Scientist: What surface does the antibody Fv cover on our target, a putative metal-binding protein from Prevotellaceae?

Colleague: A patch where helices meet loops rich in serine and cysteine. Every structure and outcome here reflects how a prediction sees that interface, and none is a laboratory measurement.

Scientist: The target sequence is MEYHAHEVLGMMLGQTFTDASLISAMHNTFGNDAKYYSCSQNDMTAEQLIAFLKSKGKFVEVDGGYTVNTAPGGSCGH

The starting antibody is VH: EVKLQQSGAELVKPGASVKLSCTASGFDLTNDYIHWVKQRPGQGLEWIGRIQVSSGSTKYDPKFQGKATITVDMYSNIAYLRLTSLTSEDTAVYYCGRSSIVSPDILWGAGTTVTVSS VL: DIELTQSPSSVPVTLGESVSISCRSSTSLYDYIEGNLLYWFLQRPGQSPQLLIYYASNRASGVSDRFSGSGSGTDFTLRISRVEAGDFGVYYCLQGFSIPYTFGSGTKLEIK

Here is the predicted structure of the unmutated complex.
Amino acid sequence: MEYHAHEVLGMMLGQTFTDASLISAMHNTFGNDAKYYSCSQNDMTAEQLIAFLKSKGKFVEVDGGYTVNTAPGGSCGH
Amino acid sequence: EVKLQQSGAELVKPGASVKLSCTASGFDLTNDYIHWVKQRPGQGLEWIGRIQVSSGSTKYDPKFQGKATITVDMYSNIAYLRLTSLTSEDTAVYYCGRSSIVSPDILWGAGTTVTVSS
Amino acid sequence: DIELTQSPSSVPVTLGESVSISCRSSTSLYDYIEGNLLYWFLQRPGQSPQLLIYYASNRASGVSDRFSGSGSGTDFTLRISRVEAGDFGVYYCLQGFSIPYTFGSGTKLEIK
């Protein structure tokens, strides 16, 4: 099962994460075998998606980790 | 230095198959995609498809489903494009390109010319 | 499939002049996560394409500041200042928003 990156951003709203706790939350929400995609990327692991979102500047650093402040829906519909 | 080296020109007969190679050096395959692009003589560029190197997962333009197969050998860092049931419409230069999950850079190989002639 | 319409199809230019090239998309290429998924390439005669601009407005590494990209959504422009001999060839836009990824038809920049 493949989930869009914006679904992960939506899950993150209102919470603070580390890499470890985000991976755990993604596994609990989407499944241990879930893959992730974006407009330009497909078949990403949880770790690859986190790296992708960091490279796009989508995480805001806070005390104890990072969070997100918005999660608009994706427009490419994959 | 990251480099994509493509195999040499091919002269093939209609109905045959051909397998083109794209050897990558100086990069980490974990985050890479290898794309293939077709350019017929005097014409523009057409995206064929891509392979995610780490997983072997592929995506294709539907126009090339059944015509093109993209594979990769992670041990040798070689990506392949196999074209089957060749016709004159397959005469083109084929380019490989590299993109990354974490970097916006796109690198291109020098291209491989395939000529389908009876 | 997303259609990219480039204009003009060719443009004769004198060395030292500036020129603008247009790429218009049939649908918006803006993504909240990735920005405007529009790329510009130059293909010089007999060569492979070279990335000039990514995400509509960012210059690729090693690309002269004579190249600049602008626009968002559906309308994009590549501007080439003080055209040099090495700038002649065919310019292509590419959308990376939706598979299949598609190129524009090209704009040939040639000596006047």
């Amino acid at each position: 099962m493949e989930y869009h990156a914006h679904e992960v951003l939506g899950m993150m709203l209102g919470q603070t994460f580390t890499d470890a706790s985000l991976i755990s939350a993604m596994h609990n929400t989407f499944g241990n075998d879930a893959k992730y995609y974006s407009c330009s990327q497909n078949d990403m692991t949880a770790e690859q998606l986190i790296a992708f979102l960091k490279s796009k500047g989508k995480f805001v650093e806070v005390d104890g980790g990072y969070t997100v402040n918005t999660a608009p829906g994706g427009s490419c519909g994959h | 230095e990251v480099k994509l080296q493509q195999s040499g020109a091919e002269l093939v007969k209609p109905g045959a198959s051909v397998k083109l190679s794209c050897t990558a050096s100086g990069f980490d395959l974990t985050n890479d995609y290898i794309h293939w692009v077709k350019q017929r003589p005097g014409q523009g560029l057409e995206w064929i498809g891509r392979i995610q190197v780490s997983s072997g997962s592929t995506k294709y333009d539907p126009k090339f489903q059944g015509k093109a197969t993209i594979t990769v050998d992670m041990y040798s860092n070689i990506a392949y494009l196999r074209l089957t049931s060749l016709t004159s419409e397959d005469t083109a230069v084929y380019y490989c390109g590299r993109s990354s999950i974490v970097s916006p850079d796109i690198l291109w190989g020098a291209g491989t010319t395939v000529t389908v002639s009876s | 499939d997303i259609e990219l319409t480039q204009s003009p199809s060719s443009v004769p230019v004198t060395l030292g002049e500036s020129v603008s090239i247009s790429c218009r998309s049939s649908t918006s290429l803006y993504d909240y996560i990735e920005g405007n998924l529009l790329y510009w390439f130059l293909q010089r005669p007999g060569q492979s394409p070279q990335l000039l601009i990514y995400y509509a407005s960012n210059r690729a590494s090693g690309v002269s500041d004579r190249f600049s990209g602008s626009g968002s959504g559906t309308d994009f422009t590549l501007r080439i200042s003080r055209v040099e001999a090495g700038d002649f060839g065919v310019y292509y836009c590419l959308q990376g928003f939706s598979i299949p990824y598609t190129f524009g038809s090209g704009t040939k920049l040639e000596i006047k």

Numbering runs sequentially along each chain, without an antibody scheme. H: and L: mark the heavy and light chains, and residues with no prefix belong to the target. Each round mutates the parent sequence, meaning the best design so far.

First is H:S100→D, in CDR-H3, where the serine only grazes Q41. How is predicted binding affected?

Colleague: It isn't, really. Aspartate also just grazes Q41, so its charge seems to find no partner. We keep the serine.

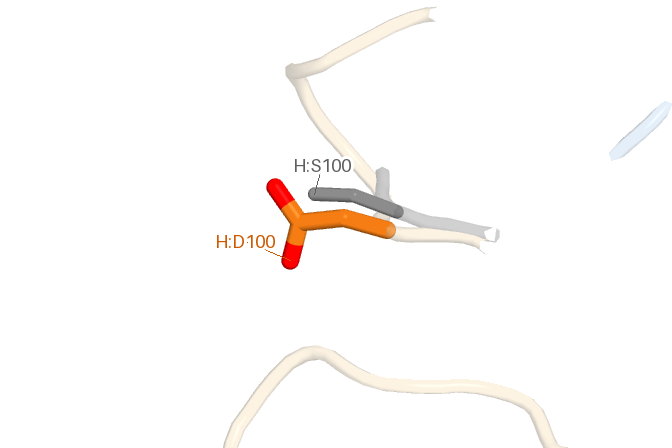
H:S100→D, with no target residue near enough to draw; close-ups show the old side chain in gray, the new in orange and target residues in blue. The close-ups each come from a single predicted structure, whose polar contacts are dashed; the text follows the consensus of the predictions, so the two can differ.

Scientist: L:I33, in CDR-L1, nestles among A5, H6, L9, F52, L53, K56 and K58. Up, down or flat: predicted binding after L:I33→Y?

Colleague: Down sharply. The complex can no longer be modelled with confidence, so there are no new contacts to trust. This largely nonpolar pocket probably lacks room for a tyrosine ring. Isoleucine stays.

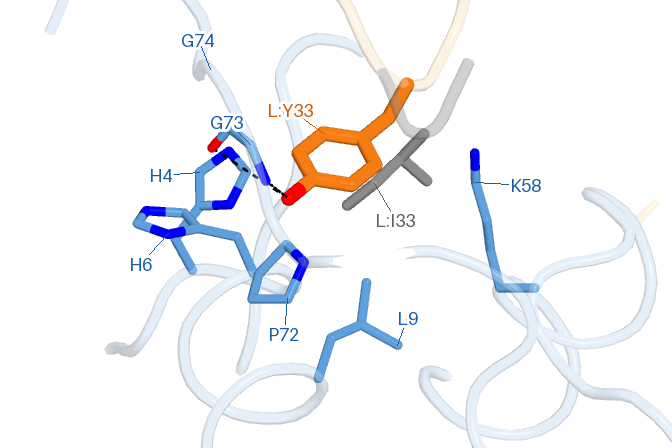
L:I33→Y beside target H6, L9, K58 and P72.

Scientist: L:I99, in CDR-L3, rests against H78. What's the likely effect of L:I99→V?

Colleague: Likely no real change in binding. The shorter valine makes no lasting contact, which suggests that touching the end of the target chain adds little. The parent sequence stands.

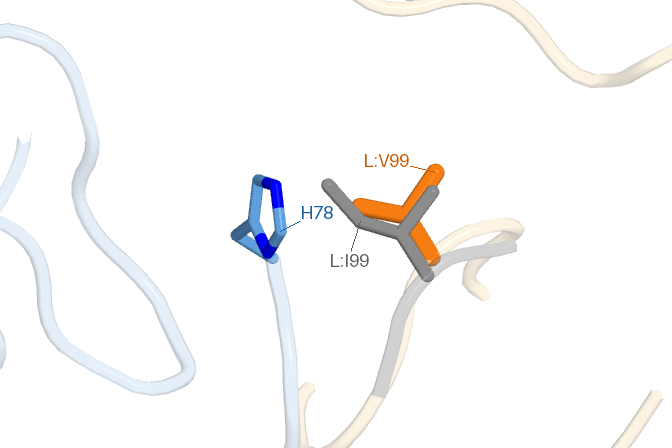
L:I99→V near target H78.

Scientist: In the same loop, L:F97 lies against C39, S75 and C76. How does L:F97→R affect predicted binding?

Colleague: Negatively. Arginine reaches both cysteines but loses S75, and neighbouring light-chain contacts with L53, K58 and H78 go too. A flat, nonpolar ring probably suits the cysteines better than a flexible, charged chain. We keep phenylalanine.

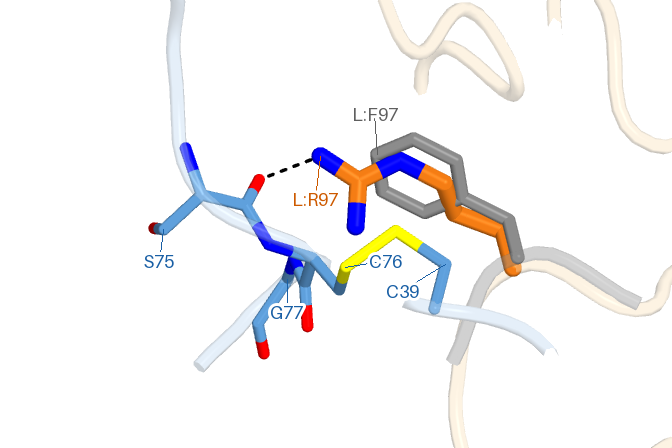
L:F97→R with target C39, S75, C76 and G77.

Scientist: Next door, L:G96 just brushes C39 and S40. Is modelled binding up, down or flat after L:G96→D?

Colleague: Flat. Aspartate settles against S40, while the hydrogen bond from L:Y101 moves from the backbone of C39 to that of S40. There seems to be room for a side chain, but this one brings no net benefit and isn't kept.

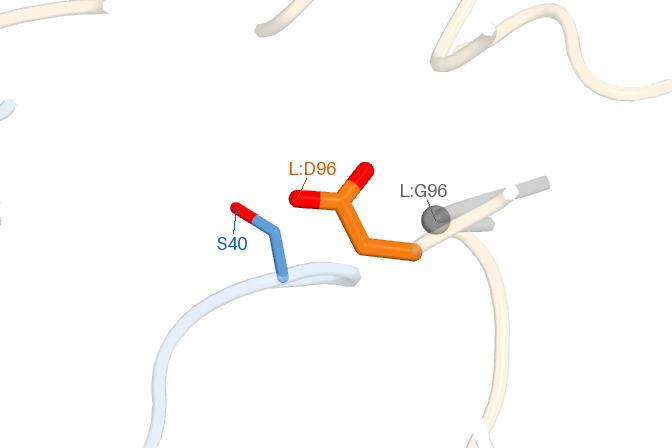
L:G96→D beside target S40.

Scientist: What's the likely effect of L:G96→R, replacing that same lightly touching glycine?

Colleague: Likely a gain in binding. Arginine lies against S40 and hydrogen-bonds to its backbone, which aspartate didn't do. That may outweigh the loss of the H:Y33 hydrogen bond and the H:I101 contact, both with Q41. This becomes the parent sequence.

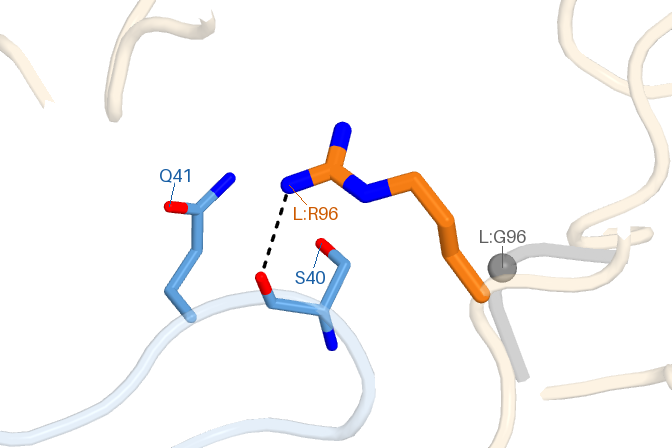
L:G96→R with target S40 and Q41.

Scientist: Now L:R96→N together with L:Y101→P. The arginine bonds to the S40 backbone, and the tyrosine to the backbones of C39 and S40. How is predicted binding affected?

Colleague: Positively. Asparagine still touches S40 and proline has no stable contact, so those backbone bonds vanish, but H:Y33 regains its bond to Q41. Smaller residues may let this target loop sit better between the chains, though neither mutation can take the credit alone. Both enter the parent sequence.

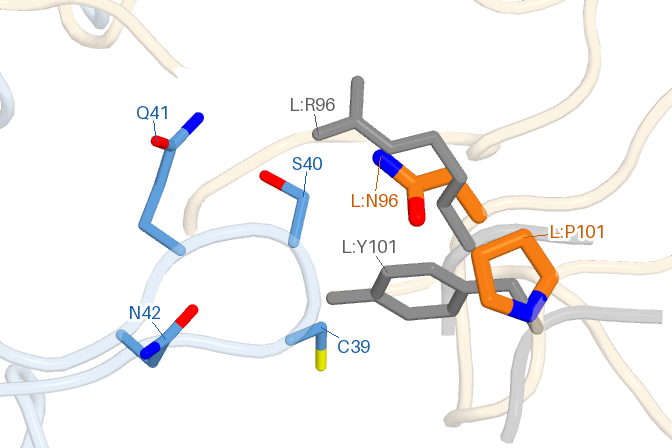
L:R96→N and L:Y101→P beside target C39, S40, Q41 and N42.

Scientist: In CDR-H2, H:S55 hydrogen-bonds to D43. Up, down or flat for predicted binding after H:S55→G?

Colleague: Up. Glycine hardly meets D43, but H:Q52 now leans on that residue and H:S57 forms a backbone hydrogen bond with it. Farther away, L:I33 gains a backbone bond to K58 and loses touch with K56. Glycine's flexibility may let CDR-H2 fit more closely around D43. It joins the parent sequence.

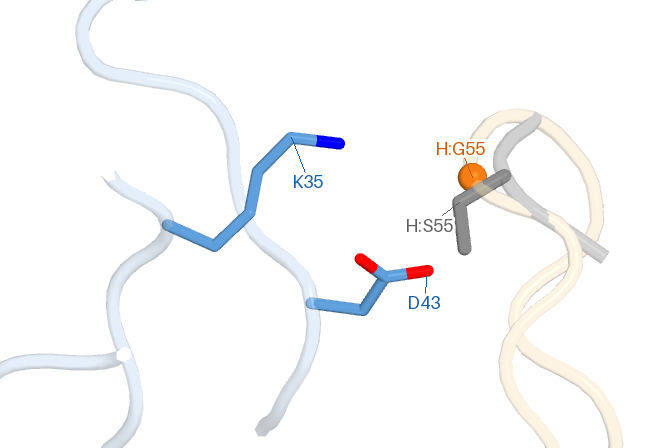
H:S55→G near target K35 and D43.

Scientist: H:S54 hydrogen-bonds to Q48, and L:P101 has no regular partner. What's the likely effect of H:S54→D with L:P101→F?

Colleague: Likely a loss in binding. Aspartate keeps the Q48 bond, and phenylalanine skims C39 and S40. However, H:N31 and H:Q52 lose their bonds to Q48, and H:Q52 also lets go of the D43 backbone. That hints at trouble around the aspartate, but the pair can't prove it. Neither is kept.

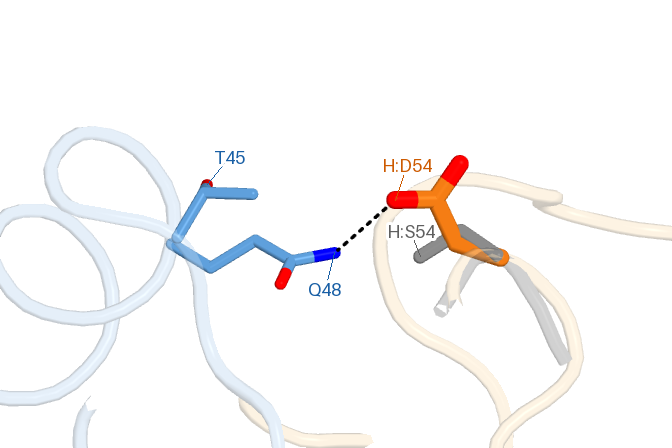
H:S54→D with target T45 and Q48.

Scientist: How does H:S54→I, replacing that serine bonded to Q48, affect predicted binding?

Colleague: Very negatively. Isoleucine makes only glancing contact with Q48, and the bond from H:N31 to Q48 disappears too. A branched hydrocarbon can't hydrogen-bond to the glutamine's amide and may crowd its other partners. Serine stays.

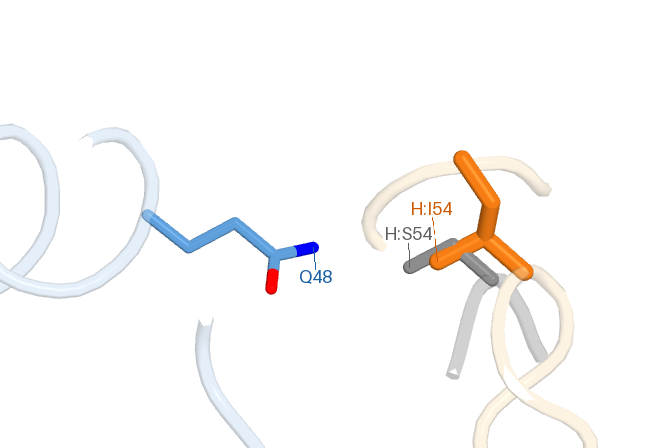
H:S54→I beside target Q48.

Scientist: L:Y55, in CDR-L2, hydrogen-bonds to K56, and L:N96 sits against S40. Is predicted binding up, down or flat after L:Y55→H with L:N96→R?

Colleague: Down. Histidine scarcely reaches K56. Arginine bonds to the S40 backbone and H:R50 gains a salt bridge to D43, but H:Y33 loses its hold on Q41 and H:N31 its bond to Q48. Either mutation could be responsible, and the parent sequence stands.

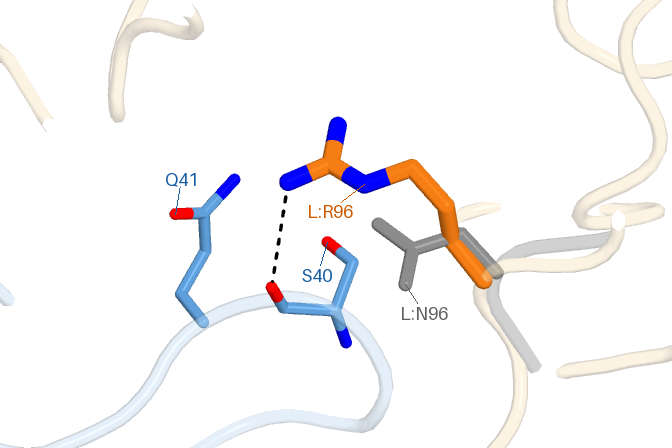
L:N96→R with target S40 and Q41.

Scientist: What's the likely effect of L:Y55→H with L:P101→F, changing the tyrosine bonded to K56 and the proline that has no partner?

Colleague: Likely no real change in binding. Histidine only brushes K56, and phenylalanine only brushes S40. Both positions seem tolerant, unless their effects cancel. We carry neither forward.

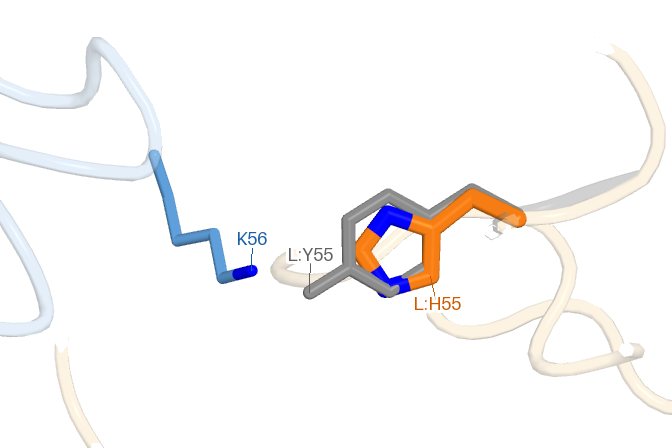
L:Y55→H near target K56.

Scientist: H:S99, in CDR-H3, makes no consistent contact, while L:N96 touches S40. How is predicted binding affected by H:S99→N with L:N96→R?

Colleague: Negatively. The new asparagine bonds to Q41 and arginine to the S40 backbone, and the H:R50 salt bridge to D43 appears again. Yet hydrogen bonds break between H:Y33 and Q41, H:R50 and the S40 backbone, and H:S57 and N42. The new bonds apparently don't make up for the old ones, so both mutations are dropped.

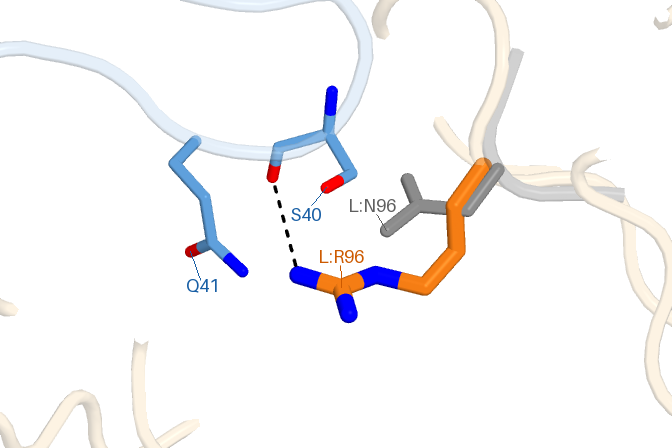
L:N96→R beside target S40 and Q41.

Scientist: Take L:Y55→H alone, at the tyrosine bonded to K56. Is modelled binding up, down or flat?

Colleague: Flat. The shorter ring gives up the K56 bond, and L:I33 loses its backbone bond to K58, at no evident cost. The tyrosine's bond therefore looks dispensable, and suspicion for the earlier loss falls on the accompanying arginine. The parent sequence is unchanged.

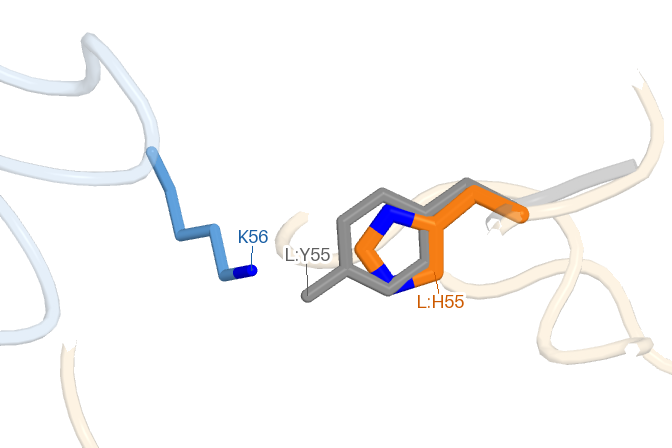
L:Y55→H beside target K56.

Scientist: And the likely effect of L:N96→R alone, where asparagine rests on S40?

Colleague: Likely a loss in binding. Arginine bonds to the S40 backbone, but H:Y33 comes away from Q41 and H:N31 from Q48. Every design with this arginine lacks the bond between H:Y33 and Q41. That trade seems worthwhile against glycine in the starting antibody, but not against asparagine in the present one, which touches S40 and spares the bond. Asparagine stays.

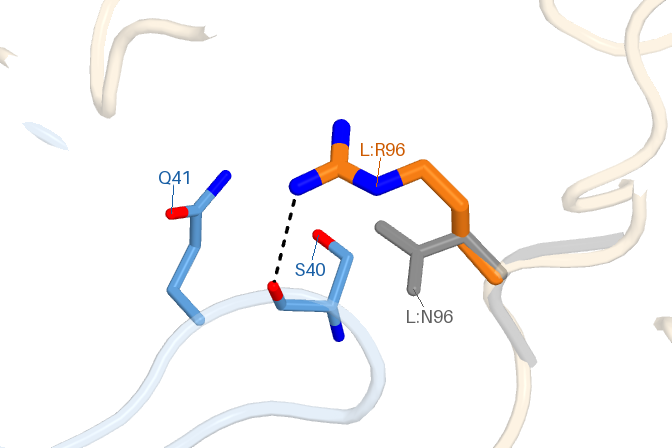
L:N96→R near target S40 and Q41.

Scientist: How does H:S54→D by itself, at the serine bonded to Q48, affect predicted binding?

Colleague: Negatively. Aspartate still bonds to Q48, but the H:T30 backbone no longer does. This mutation could thus account for the loss when it was paired with L:P101→F. Given the isoleucine result too, the cluster around Q48 seems to prefer a small, uncharged polar residue here. We keep serine.

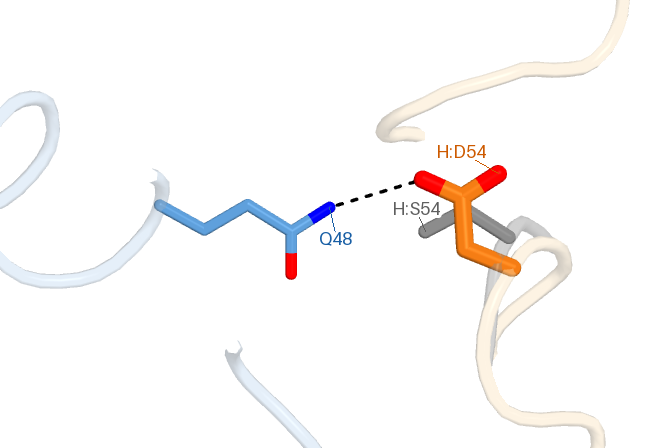
H:S54→D beside target Q48.

Scientist: Which design is best overall?

Colleague: The one carrying H:S55→G, L:G96→N and L:Y101→P. Its interface is modelled with confidence, and its predicted binding is far better than that of the starting antibody.

Its sequence is VH: EVKLQQSGAELVKPGASVKLSCTASGFDLTNDYIHWVKQRPGQGLEWIGRIQVSGGSTKYDPKFQGKATITVDMYSNIAYLRLTSLTSEDTAVYYCGRSSIVSPDILWGAGTTVTVSS VL: DIELTQSPSSVPVTLGESVSISCRSSTSLYDYIEGNLLYWFLQRPGQSPQLLIYYASNRASGVSDRFSGSGSGTDFTLRISRVEAGDFGVYYCLQNFSIPPTFGSGTKLEIK

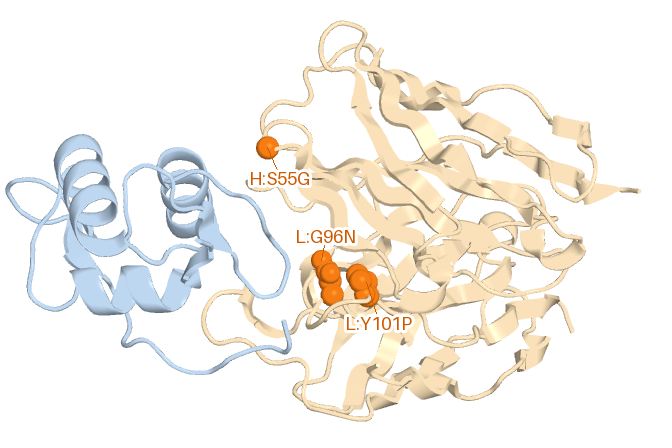
The whole final complex, with the target in pale blue, the binder in pale orange and side chains that differ from the start as orange spheres.

Scientist: So what does this target want from a binder?

Colleague: The predictions favor a compact hydrophobic side chain at L:I33, in the pocket lined by A5, H6, L9 and F52, and a nonpolar ring at L:F97, against C39 and C76. Around Q48 they favor neutral hydrogen-bonding partners, with little H:S54 alongside H:N31, H:Q52 and the H:T30 backbone. Glycine suits H:55, next to D43, and asparagine suits L:96, next to S40, when L:101 is proline.

In the model, the loop from S38 to D43 is also held by H:Y33, H:R50, H:S57 and L:E34, while H:I101 covers M44 and F52, though none of these binder positions is varied. The substitutions at H:100, L:55 and L:99 make little difference.

The predictions argue against tyrosine at L:33, arginine at L:97, aspartate or isoleucine at H:54, and arginine at L:96 in the final design. A new hydrogen bond or salt bridge is best judged together with the contacts lost around it.